Substitutions in a nanobody directed at a Synechococcus peptidase

The starting design was a 113-residue nanobody, modelled with its CDR1 lying along one strand of the target, a peptidase from Synechococcus sp. Every structure and outcome here was computed, and none was measured.

Target: MLFFCGRRRVMQVEGYSMWPTLKPKDRVIVRPHNQHSELPAIGAIVVCIHPQQPSRRVIKRLSAVADHQLTILGDCPDASTDSREWGRIPRGHLIGEVVALVTRPLEQGS

Starting design: QVQLVESGGGLVQPGRSLRLSCAASGYGVIILRMAWYRQAPGKQRELVASIGLGFPPKYADSVKGRFTISRDNGKNTVYLQMNSLKPEDTAVYYCNVAGGDYWGQGTQVTVSS

Predicted complex (target, then binder):
Amino acid sequence: MLFFCGRRRVMQVEGYSMWPTLKPKDRVIVRPHNQHSELPAIGAIVVCIHPQQPSRRVIKRLSAVADHQLTILGDCPDASTDSREWGRIPRGHLIGEVVALVTRPLEQGS
Amino acid sequence: QVQLVESGGGLVQPGRSLRLSCAASGYGVIILRMAWYRQAPGKQRELVASIGLGFPPKYADSVKGRFTISRDNGKNTVYLQMNSLKPEDTAVYYCNVAGGDYWGQGTQVTVSS
């Protein structure tokens, strides 16, 4: 078992924007981002606050960082609303980085 | 506990090849990003190569065209194929996973006549 206690969250993928890398119902392990953390590498999969719906979260790939803003894009353009529509989003909307994909449902144990 | 086991280091002559392996212990997950770093005596640890799920391989300029990073699909094992080795490639090579949270103990690579 990898160390995911305490500073990690499990989230479930909805929609197809990261297909085929992530599929609906995939469960992912997220390392939370805070003000003291380095930004994830370009190409990392990140979770951000939706720029127009603050209660919503989006999972996208970090494509660029400039001027304290992020460009985030889905891996499947036809199924993704992202920075192609929203433009760059504030760095403060970054929630965390997806660091692992769960291969067993939590109901089956660890 | 996550454990990382590097292997494949050794002493080789310039121009020869080595293949490093790193296996991460853990059931029930696929790690999204895995990387190799190296640290030569008296120098800072530097990124050599990284690879991830849907994440294109990235290489340090000093190794492009000579080193190839790869991984087994569905496994937490990463490889570094090192061709055309040079004395300046001498270092301890470290495997890294989970966005920098976990490091192996390292494997020594020495390139010398």
């Amino acid at each position: 078992m990898l160390f995911f206690c305490g500073r990690r969250r499990v989230m479930q993928v909805e929609g197809y924007s990261m297909w085929p890398t992530l599929k609906p119902k995939d469960r992912v392990i997220v390392r939370p981002h805070n003000q003291h953390s380095e930004l994830p590498a370009i190409g990392a999969i990140v979770v951000c606050i939706h720029p127009q719906q603050p209660s919503r979260r989006v999972i996208k790939r970090l494509s660029a960082v400039a001027d304290h803003q992020l460009t985030i894009l889905g891996d499947c353009p036809d199924a993704s609303t992202d920075s192609r529509e929203w433009g760059r989003i504030p760095r403060g909307h970054l929630i965390g980085e997806v660091v692992a994909l769960v291969t067993r449902p939590l109901e089956q144990g660890s | 506990q996550v454990q990382l086991v590097e292997s494949g280091g050794g002493l080789v002559q310039p121009g020869r090849s080595l293949r490093l392996s790193c296996a991460a212990s853990g059931y029930g997950v696929i790690i999204l990003r895995m990387a190799w770093y190296r640290q030569a005596p008296g120098k800072q640890r530097e990124l050599v190569a990284s690879i991830g799920l849907g994440f294109p391989p990235k290489y340090a300029d000093s190794v492009k065209g000579r080193f190839t990073i790869s991984r087994d699909n569905g496994k937490n094992t990463v490889y570094l194929q090192m061709n055309s080795l040079k004395p300046e490639d001498t270092a301890v090579y470290y495997c890294n996973v989970a966005g920098g949270d976990y490091w192996g103990q390292g494997t020594q690579v020495t390139v010398s006549s």

Residues are numbered sequentially along each chain, with no antibody scheme. In CDR1, Gly28, Ile30 and Leu32 made backbone-to-backbone hydrogen bonds with target Thr103, Leu101 and Val99, respectively, much like an added β-strand. CDR2 rested on target Thr21, Gly43 and Arg61. The binder's Arg33 and Asp101 formed salt bridges with target Glu97 and Arg31, respectively. This was the first working design.

1. The first variant combined R33Y, L53T and F55Y. Arg33 had paired with target Glu97 while lying near the like-charged target Arg31; Leu53 had touched target Thr21, and Phe55 target Gly43. Predicted engagement was impaired, and the working design stood. Tyr33 lay on target Ala41 and Gly43, Thr53 added a backbone hydrogen bond to target Arg61, and Tyr55 spread over target Ile42, Gly43 and Arg61. These gains may not have repaid the lost salt bridge and smaller side chain at 53.

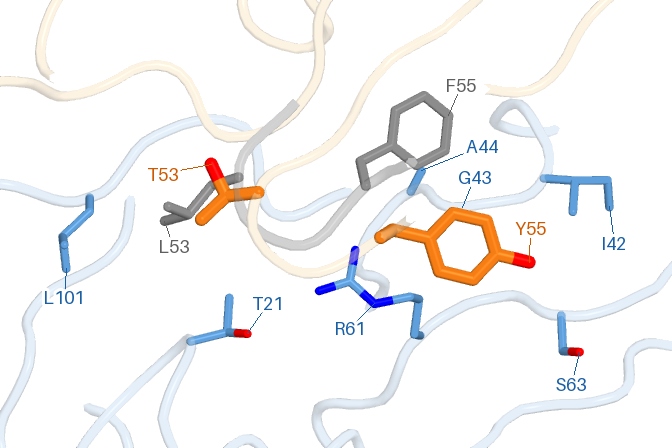
F55Y and L53T near target Thr21, Gly43 and Arg61, with old side chains gray, new ones orange and target residues blue. Here and below, any dashes link polar atoms that lie close in one sampled model; only those that persist from model to model count as bonds in the text.

2. Next came I31Y, G54Y and Y102W. Ile31 had grazed target Val99 and Ala100, Gly54's backbone had bonded to target Arg61, and Tyr102 had both packed against and hydrogen-bonded to target Phe3. The binder was predicted to bind far worse, and the variant was dropped. No reliable pose emerged. Glycine permits backbone angles that tyrosine disfavors, making position 54 one suspect.

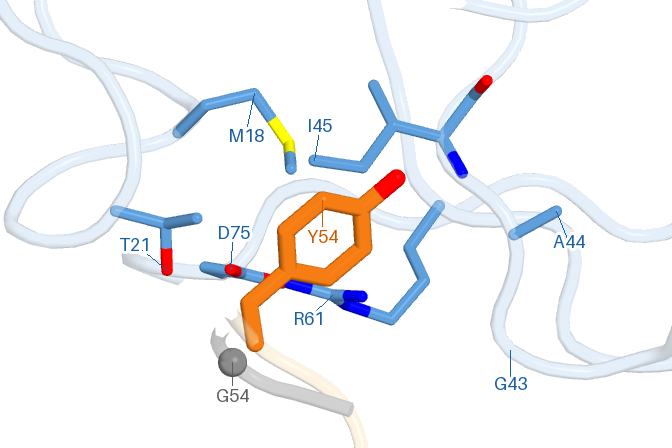
G54Y with target Thr21, Arg61 and Asp75.

3. Y27H, L53D and G100Y replaced Tyr27, which skimmed target Met1; Leu53, on target Thr21; and Gly100, just reaching target Arg31. Predicted affinity fell sharply, and nothing was kept. The model could not place the binder with confidence. Partly burying a carboxylate at 53 could be costly, as could crowding at 100.

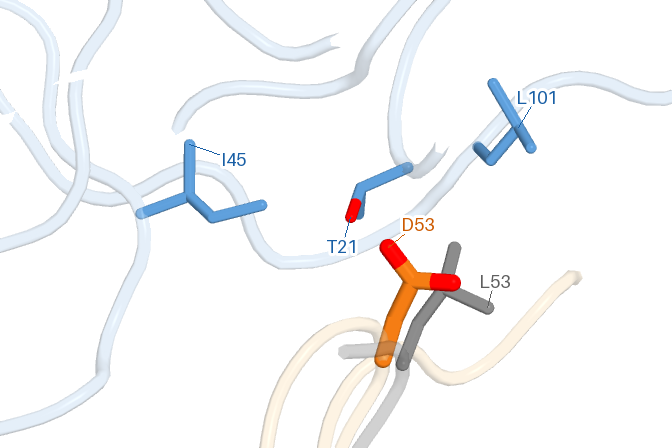
L53D with target Thr21, Ile45 and Leu101.

4. L32Y, L53F and G54A altered Leu32, seated on target Val98, Val99 and Ala100, and the CDR2 residues meeting target Thr21 and Arg61. Modelled engagement was severely impaired, so the working design stayed. The pose was uncertain, but all three side chains had grown, suggesting too little room.

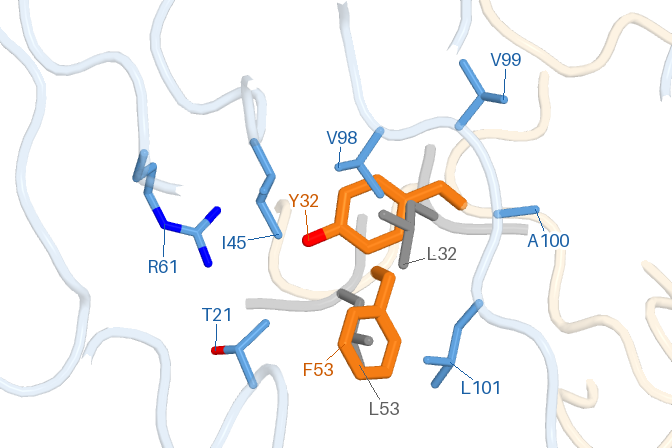
L32Y and L53F with target Thr21, Ile45 and Val99.

5. This variant carried I30T, I31D and Y102H. Ile30 had paired with target Leu101 and leaned on target Thr103, Ile31 had made only glancing contact, and Tyr102 had held target Phe3. Binding was computed to be much worse, and the variant was set aside. It had no dependable pose. Two polar replacements may have suited the largely hydrophobic target strand poorly.

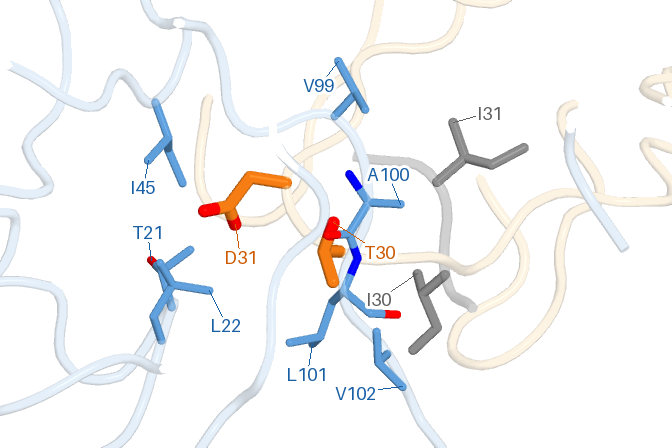
I30T and I31D with target Val99, Ala100 and Leu101.

6. G28S, I30P and G99A changed the residues paired with target Thr103 and Leu101, plus a glycine lightly touching target Arg31 and Glu97. Expected affinity dropped steeply, and none was retained. No convincing complex formed. Proline lacks the amide hydrogen used in strand pairing, which makes I30P a plausible cause.

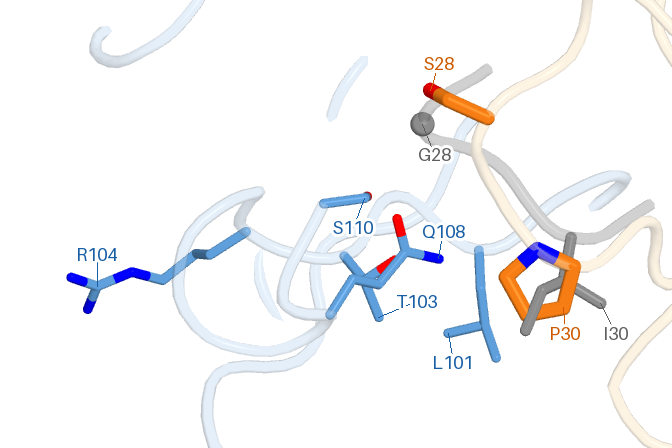
I30P and G28S with target Leu101, Thr103 and Arg104.

7. G28A, L32Y and R33N affected the partners of target Thr103, Val99 and Glu97, respectively. Predicted engagement was greatly impaired, leaving the working design unchanged. The binder again lacked a trustworthy pose. Both variants bearing Tyr32 had now behaved this way, hinting that a ring fitted badly there.

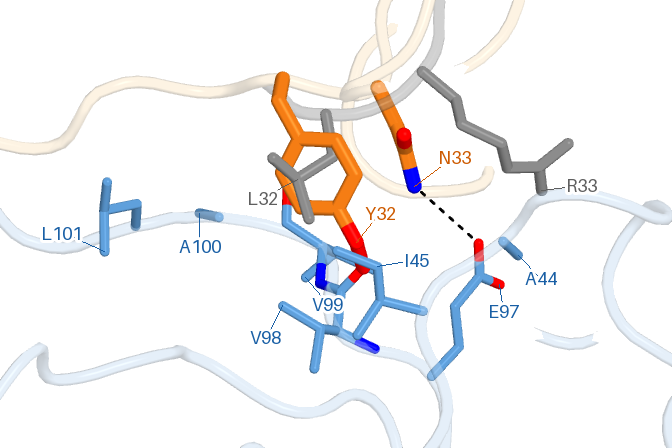
L32Y and R33N with target Glu97, Val98 and Val99.

8. L32Q, R33H and F55V replaced the leucine on the target strand, the arginine bridging to target Glu97 and the phenylalanine on target Gly43. The binder was predicted to bind about as well as before, and the variant was not adopted. Gln32 kept the backbone bond to target Val99 and reached target Ile45. His33 merely brushed the target, Val55 moved onto target Arg61, and binder residues 53 and 54 lost their contacts. The Arg33 salt bridge seemed dispensable, perhaps because repulsion from target Arg31 had offset it.

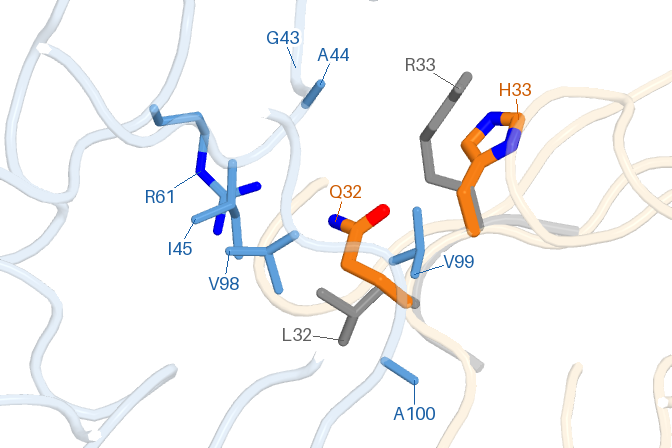
L32Q and R33H with target Gly43, Ile45 and Val99.

9. L32I, F55I and A98G revisited Leu32 on target Val98 through Ala100 and Phe55 on target Gly43, and trimmed an alanine that skimmed target Arg31 and Val99. Predicted affinity rose, and this became the working design. Ile32 kept the leucine's contacts and added target Ile45, while Ile55 touched both target Gly43 and Arg61. Gly98 remained marginal, and Gly54 lost its hydrogen bond. Isoleucine favors strand geometry and may have filled the site at 32 better, although no variant isolated it.

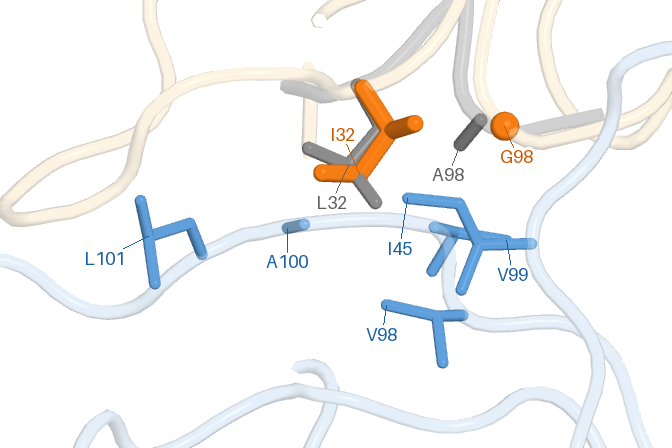
L32I and A98G with target Ile45, Val98, Val99 and Ala100.

10. Then came V29T, G54N and G99D. Val29 had rested on target Ala100, Gly54 had only skirted target Thr21 and Arg61, and Gly99's backbone now bonded to target Arg31. Modelled engagement was impaired, and the variant was discarded. The pose shifted, Thr29 made only faint contacts, and Ile32 left target Ile45. Asn54 bonded to target Thr21, while Asp99 bridged to target Arg31 but sat near target Glu97. Looser packing and charge repulsion probably outweighed the new bonds.

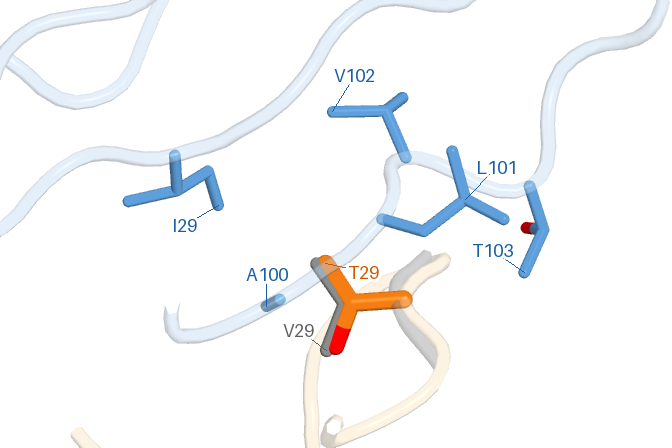
V29T with target Ile29, Ala100 and Thr103.

11. I31F, G52P and G99S changed Ile31, at the fringe of target Val99 and Ala100; Gly52, which had no steady contact; and Gly99, bonded to target Arg31. The binder was expected to bind better, and all three were carried forward. Ser99 kept that bond and added one to target Glu97, while Gly98's backbone also engaged target Arg31. A small, neutral hydroxyl plausibly suited this pair of opposite charges. Phe31 and Pro52 made little contact, though proline may have stiffened CDR2.

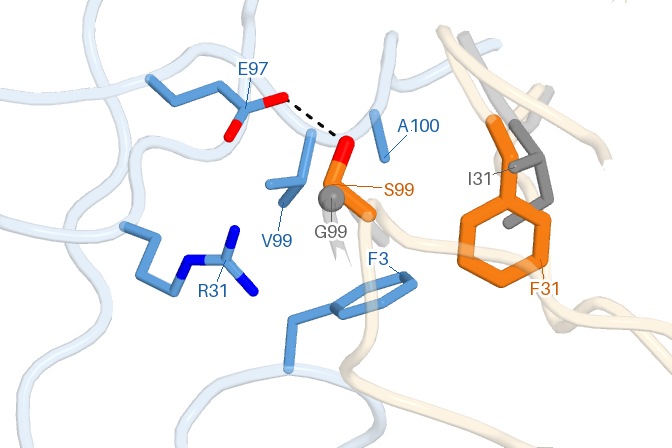
G99S and I31F with target Arg31, Glu97 and Val99.

12. Y27L, I30S and G100L replaced Tyr27, now without a steady partner; Ile30, against target Leu101 and Thr103; and Gly100, grazing target Arg31. Computed affinity was greatly reduced, and the working design remained. No pose was credible. Serine would give up isoleucine's packing and strand preference, and bulk at 100 was again a possible culprit.

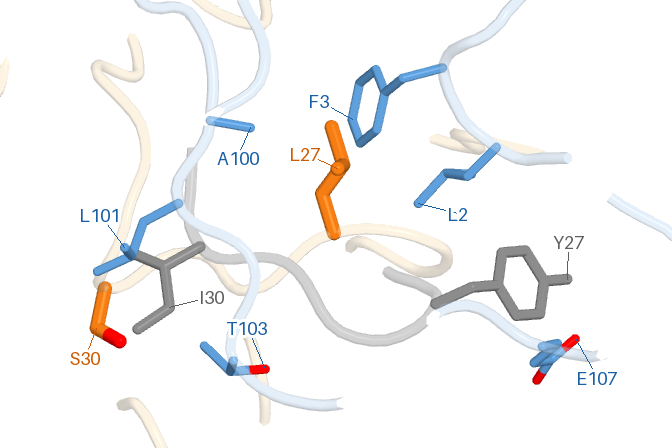
I30S and Y27L with target Phe3, Leu101 and Thr103.

13. This variant took G26R, L53F and G54E. Gly26 had made no lasting contact, Leu53 had lain on target Thr21 with its backbone bonded to target Arg61, and Gly54 had brushed both. Predicted engagement was badly impaired, and the variant was dropped. Arg26 skimmed target Ile29, Phe53 kept its contacts and added target Leu101, and Glu54 lay on target Thr21. The contacts did not explain the loss, though every replacement of Leu53 or Gly54 had accompanied a decline.

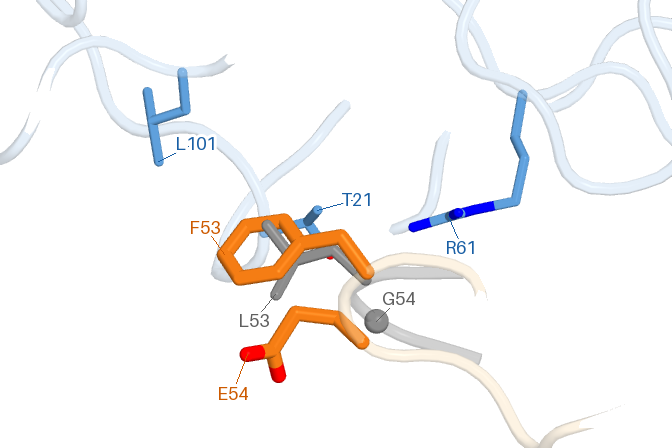
L53F and G54E with target Thr21, Arg61 and Leu101.

14. G28T, I55G and K58N altered Gly28, bonded to target Thr103; Ile55, on target Gly43 and Arg61; and Lys58, barely reaching target Ile42. Predicted binding was about the same, and the working design was kept. Thr28 preserved both backbone bonds, so glycine was evidently not required there. Gly55 gave up its packing and Asn58 had no steady contact, suggesting that neither position bore much load.

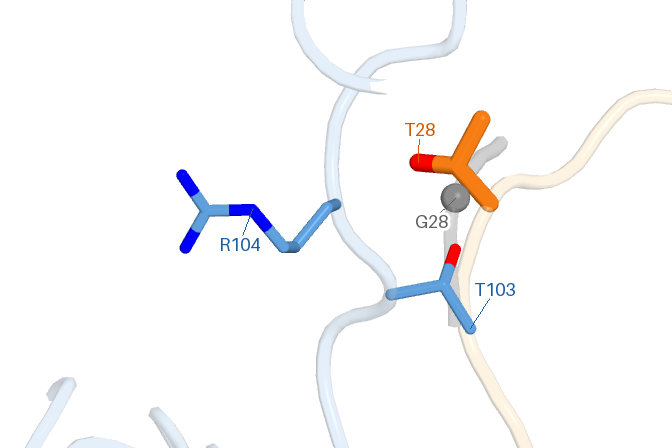
G28T with target Thr103 and Arg104.

15. I30V, I32W and S99H changed the isoleucines paired with target Leu101 and Val99, and the serine linking target Arg31 and Glu97. Modelled affinity fell heavily, and none was retained. The strand pairing survived, but Val30 lost its packing and Trp32 traded target Ile45, Val98 and Ala100 for target Gly43, Ala44 and Glu97. His99 lay on target Arg31 without the serine's hydrogen bonds, and Leu53 left target Thr21. Backbone pairing apparently needed well-fitted side chains too.

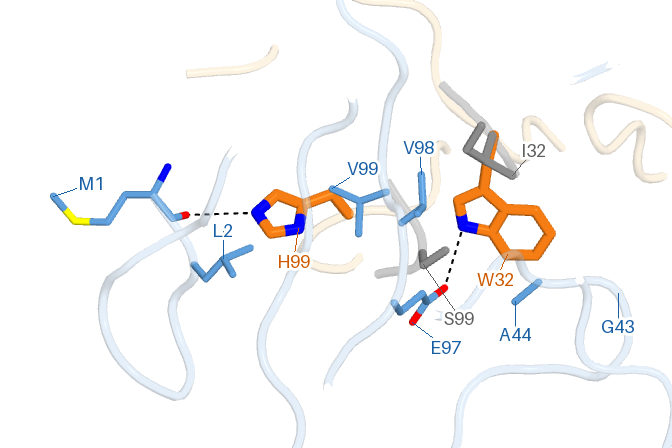
I32W and S99H with target Gly43, Ala44, Glu97 and Val99.

16. I55N, G98S and Y102L replaced Ile55, on target Gly43 and Arg61; Gly98, bonded to target Arg31; and Tyr102, by now without steady contact. Expected engagement was impaired, so the working design stood. Asn55 retained only target Arg61, and Leu102 grazed target Met1 and Leu2. Ser98 bonded to the backbone of target Val99, but Ser99 lost both hydrogen bonds, suggesting that a side chain at 98 had displaced its neighbor.

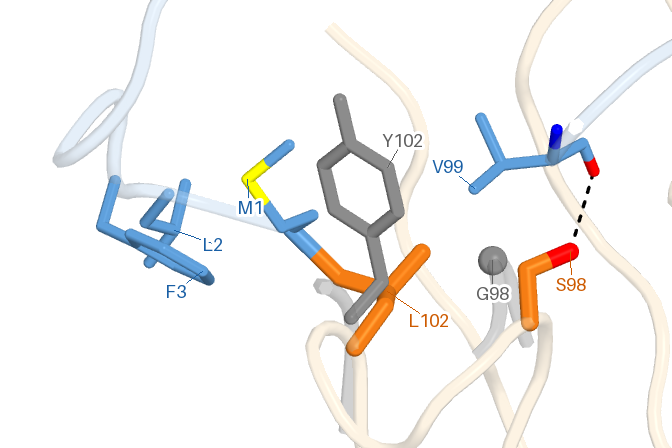
G98S and Y102L with target Met1, Leu2 and Val99.

17. Y27F, R33Y and D101E changed Tyr27, still lacking a partner; Arg33, now only brushing target Ala41; and Asp101, which bridged to target Arg8 and Arg31. The binder was predicted to bind better, and this became the working design. Glu101 kept both salt bridges and packed along target Arg31, Tyr33 settled on target Ala41, and Phe27 skimmed target Arg104. Phe31, Pro52 and Ser99 gained packing, although Ile30 and Ile55 lost some and Ser99 released target Arg31. Glutamate's extra reach may have helped, and unlike in variant 1, R33Y had no salt bridge to sacrifice.

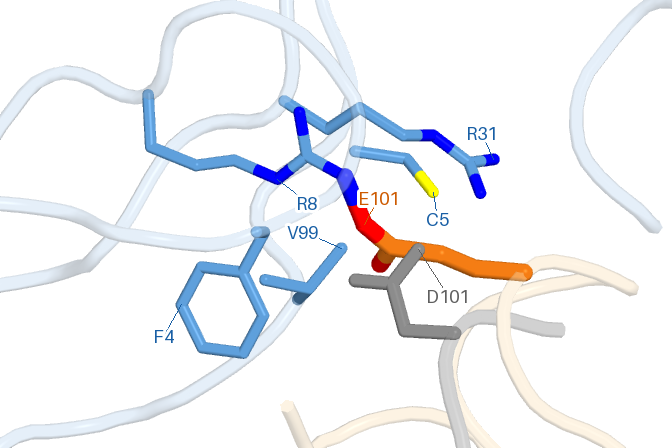
D101E with target Arg8, Arg31 and Val99.

The best design was variant 17, carrying Y27F, I31F, L32I, R33Y, G52P, F55I, A98G, G99S and D101E. Its interface was modelled with confidence, and its predicted binding was far better than at the start.

Final design: QVQLVESGGGLVQPGRSLRLSCAASGFGVIFIYMAWYRQAPGKQRELVASIPLGIPPKYADSVKGRFTISRDNGKNTVYLQMNSLKPEDTAVYYCNVGSGEYWGQGTQVTVSS

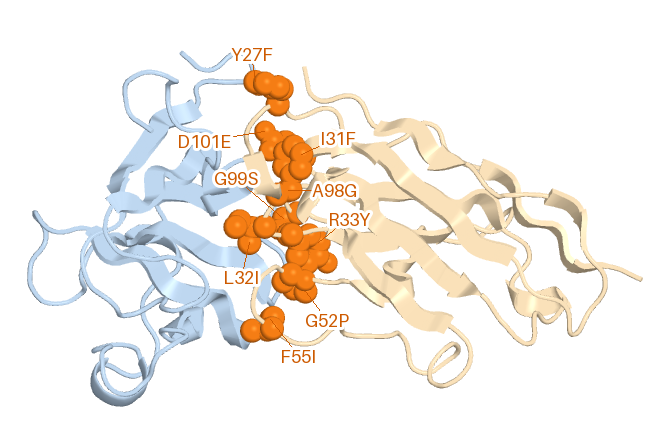
The final complex, with the target pale blue, the binder pale orange and side chains that differ from the start as orange spheres.

The predictions favor a binder whose residues 28, 30 and 32 pair through their backbones with target Thr103, Leu101 and Val99. Isoleucine is preferred at 30 and 32, the latter reaching target Ile45, with hydrophobic residues at 29 and 31 on target Ala100. CDR2 did best with Leu53 on target Thr21 and Gly54 beside it, while 55 was more forgiving. In CDR3, the models favor Gly98, a small neutral donor at 99 for target Glu97, and an acid at 101 for target Arg8 and Arg31. They argue against replacing Ile30, aromatic rings at 32 or 53, side chains at 54, bulk at 100, and charges placed beside their like. Since substitutions always came in threes, each preference remains an inference.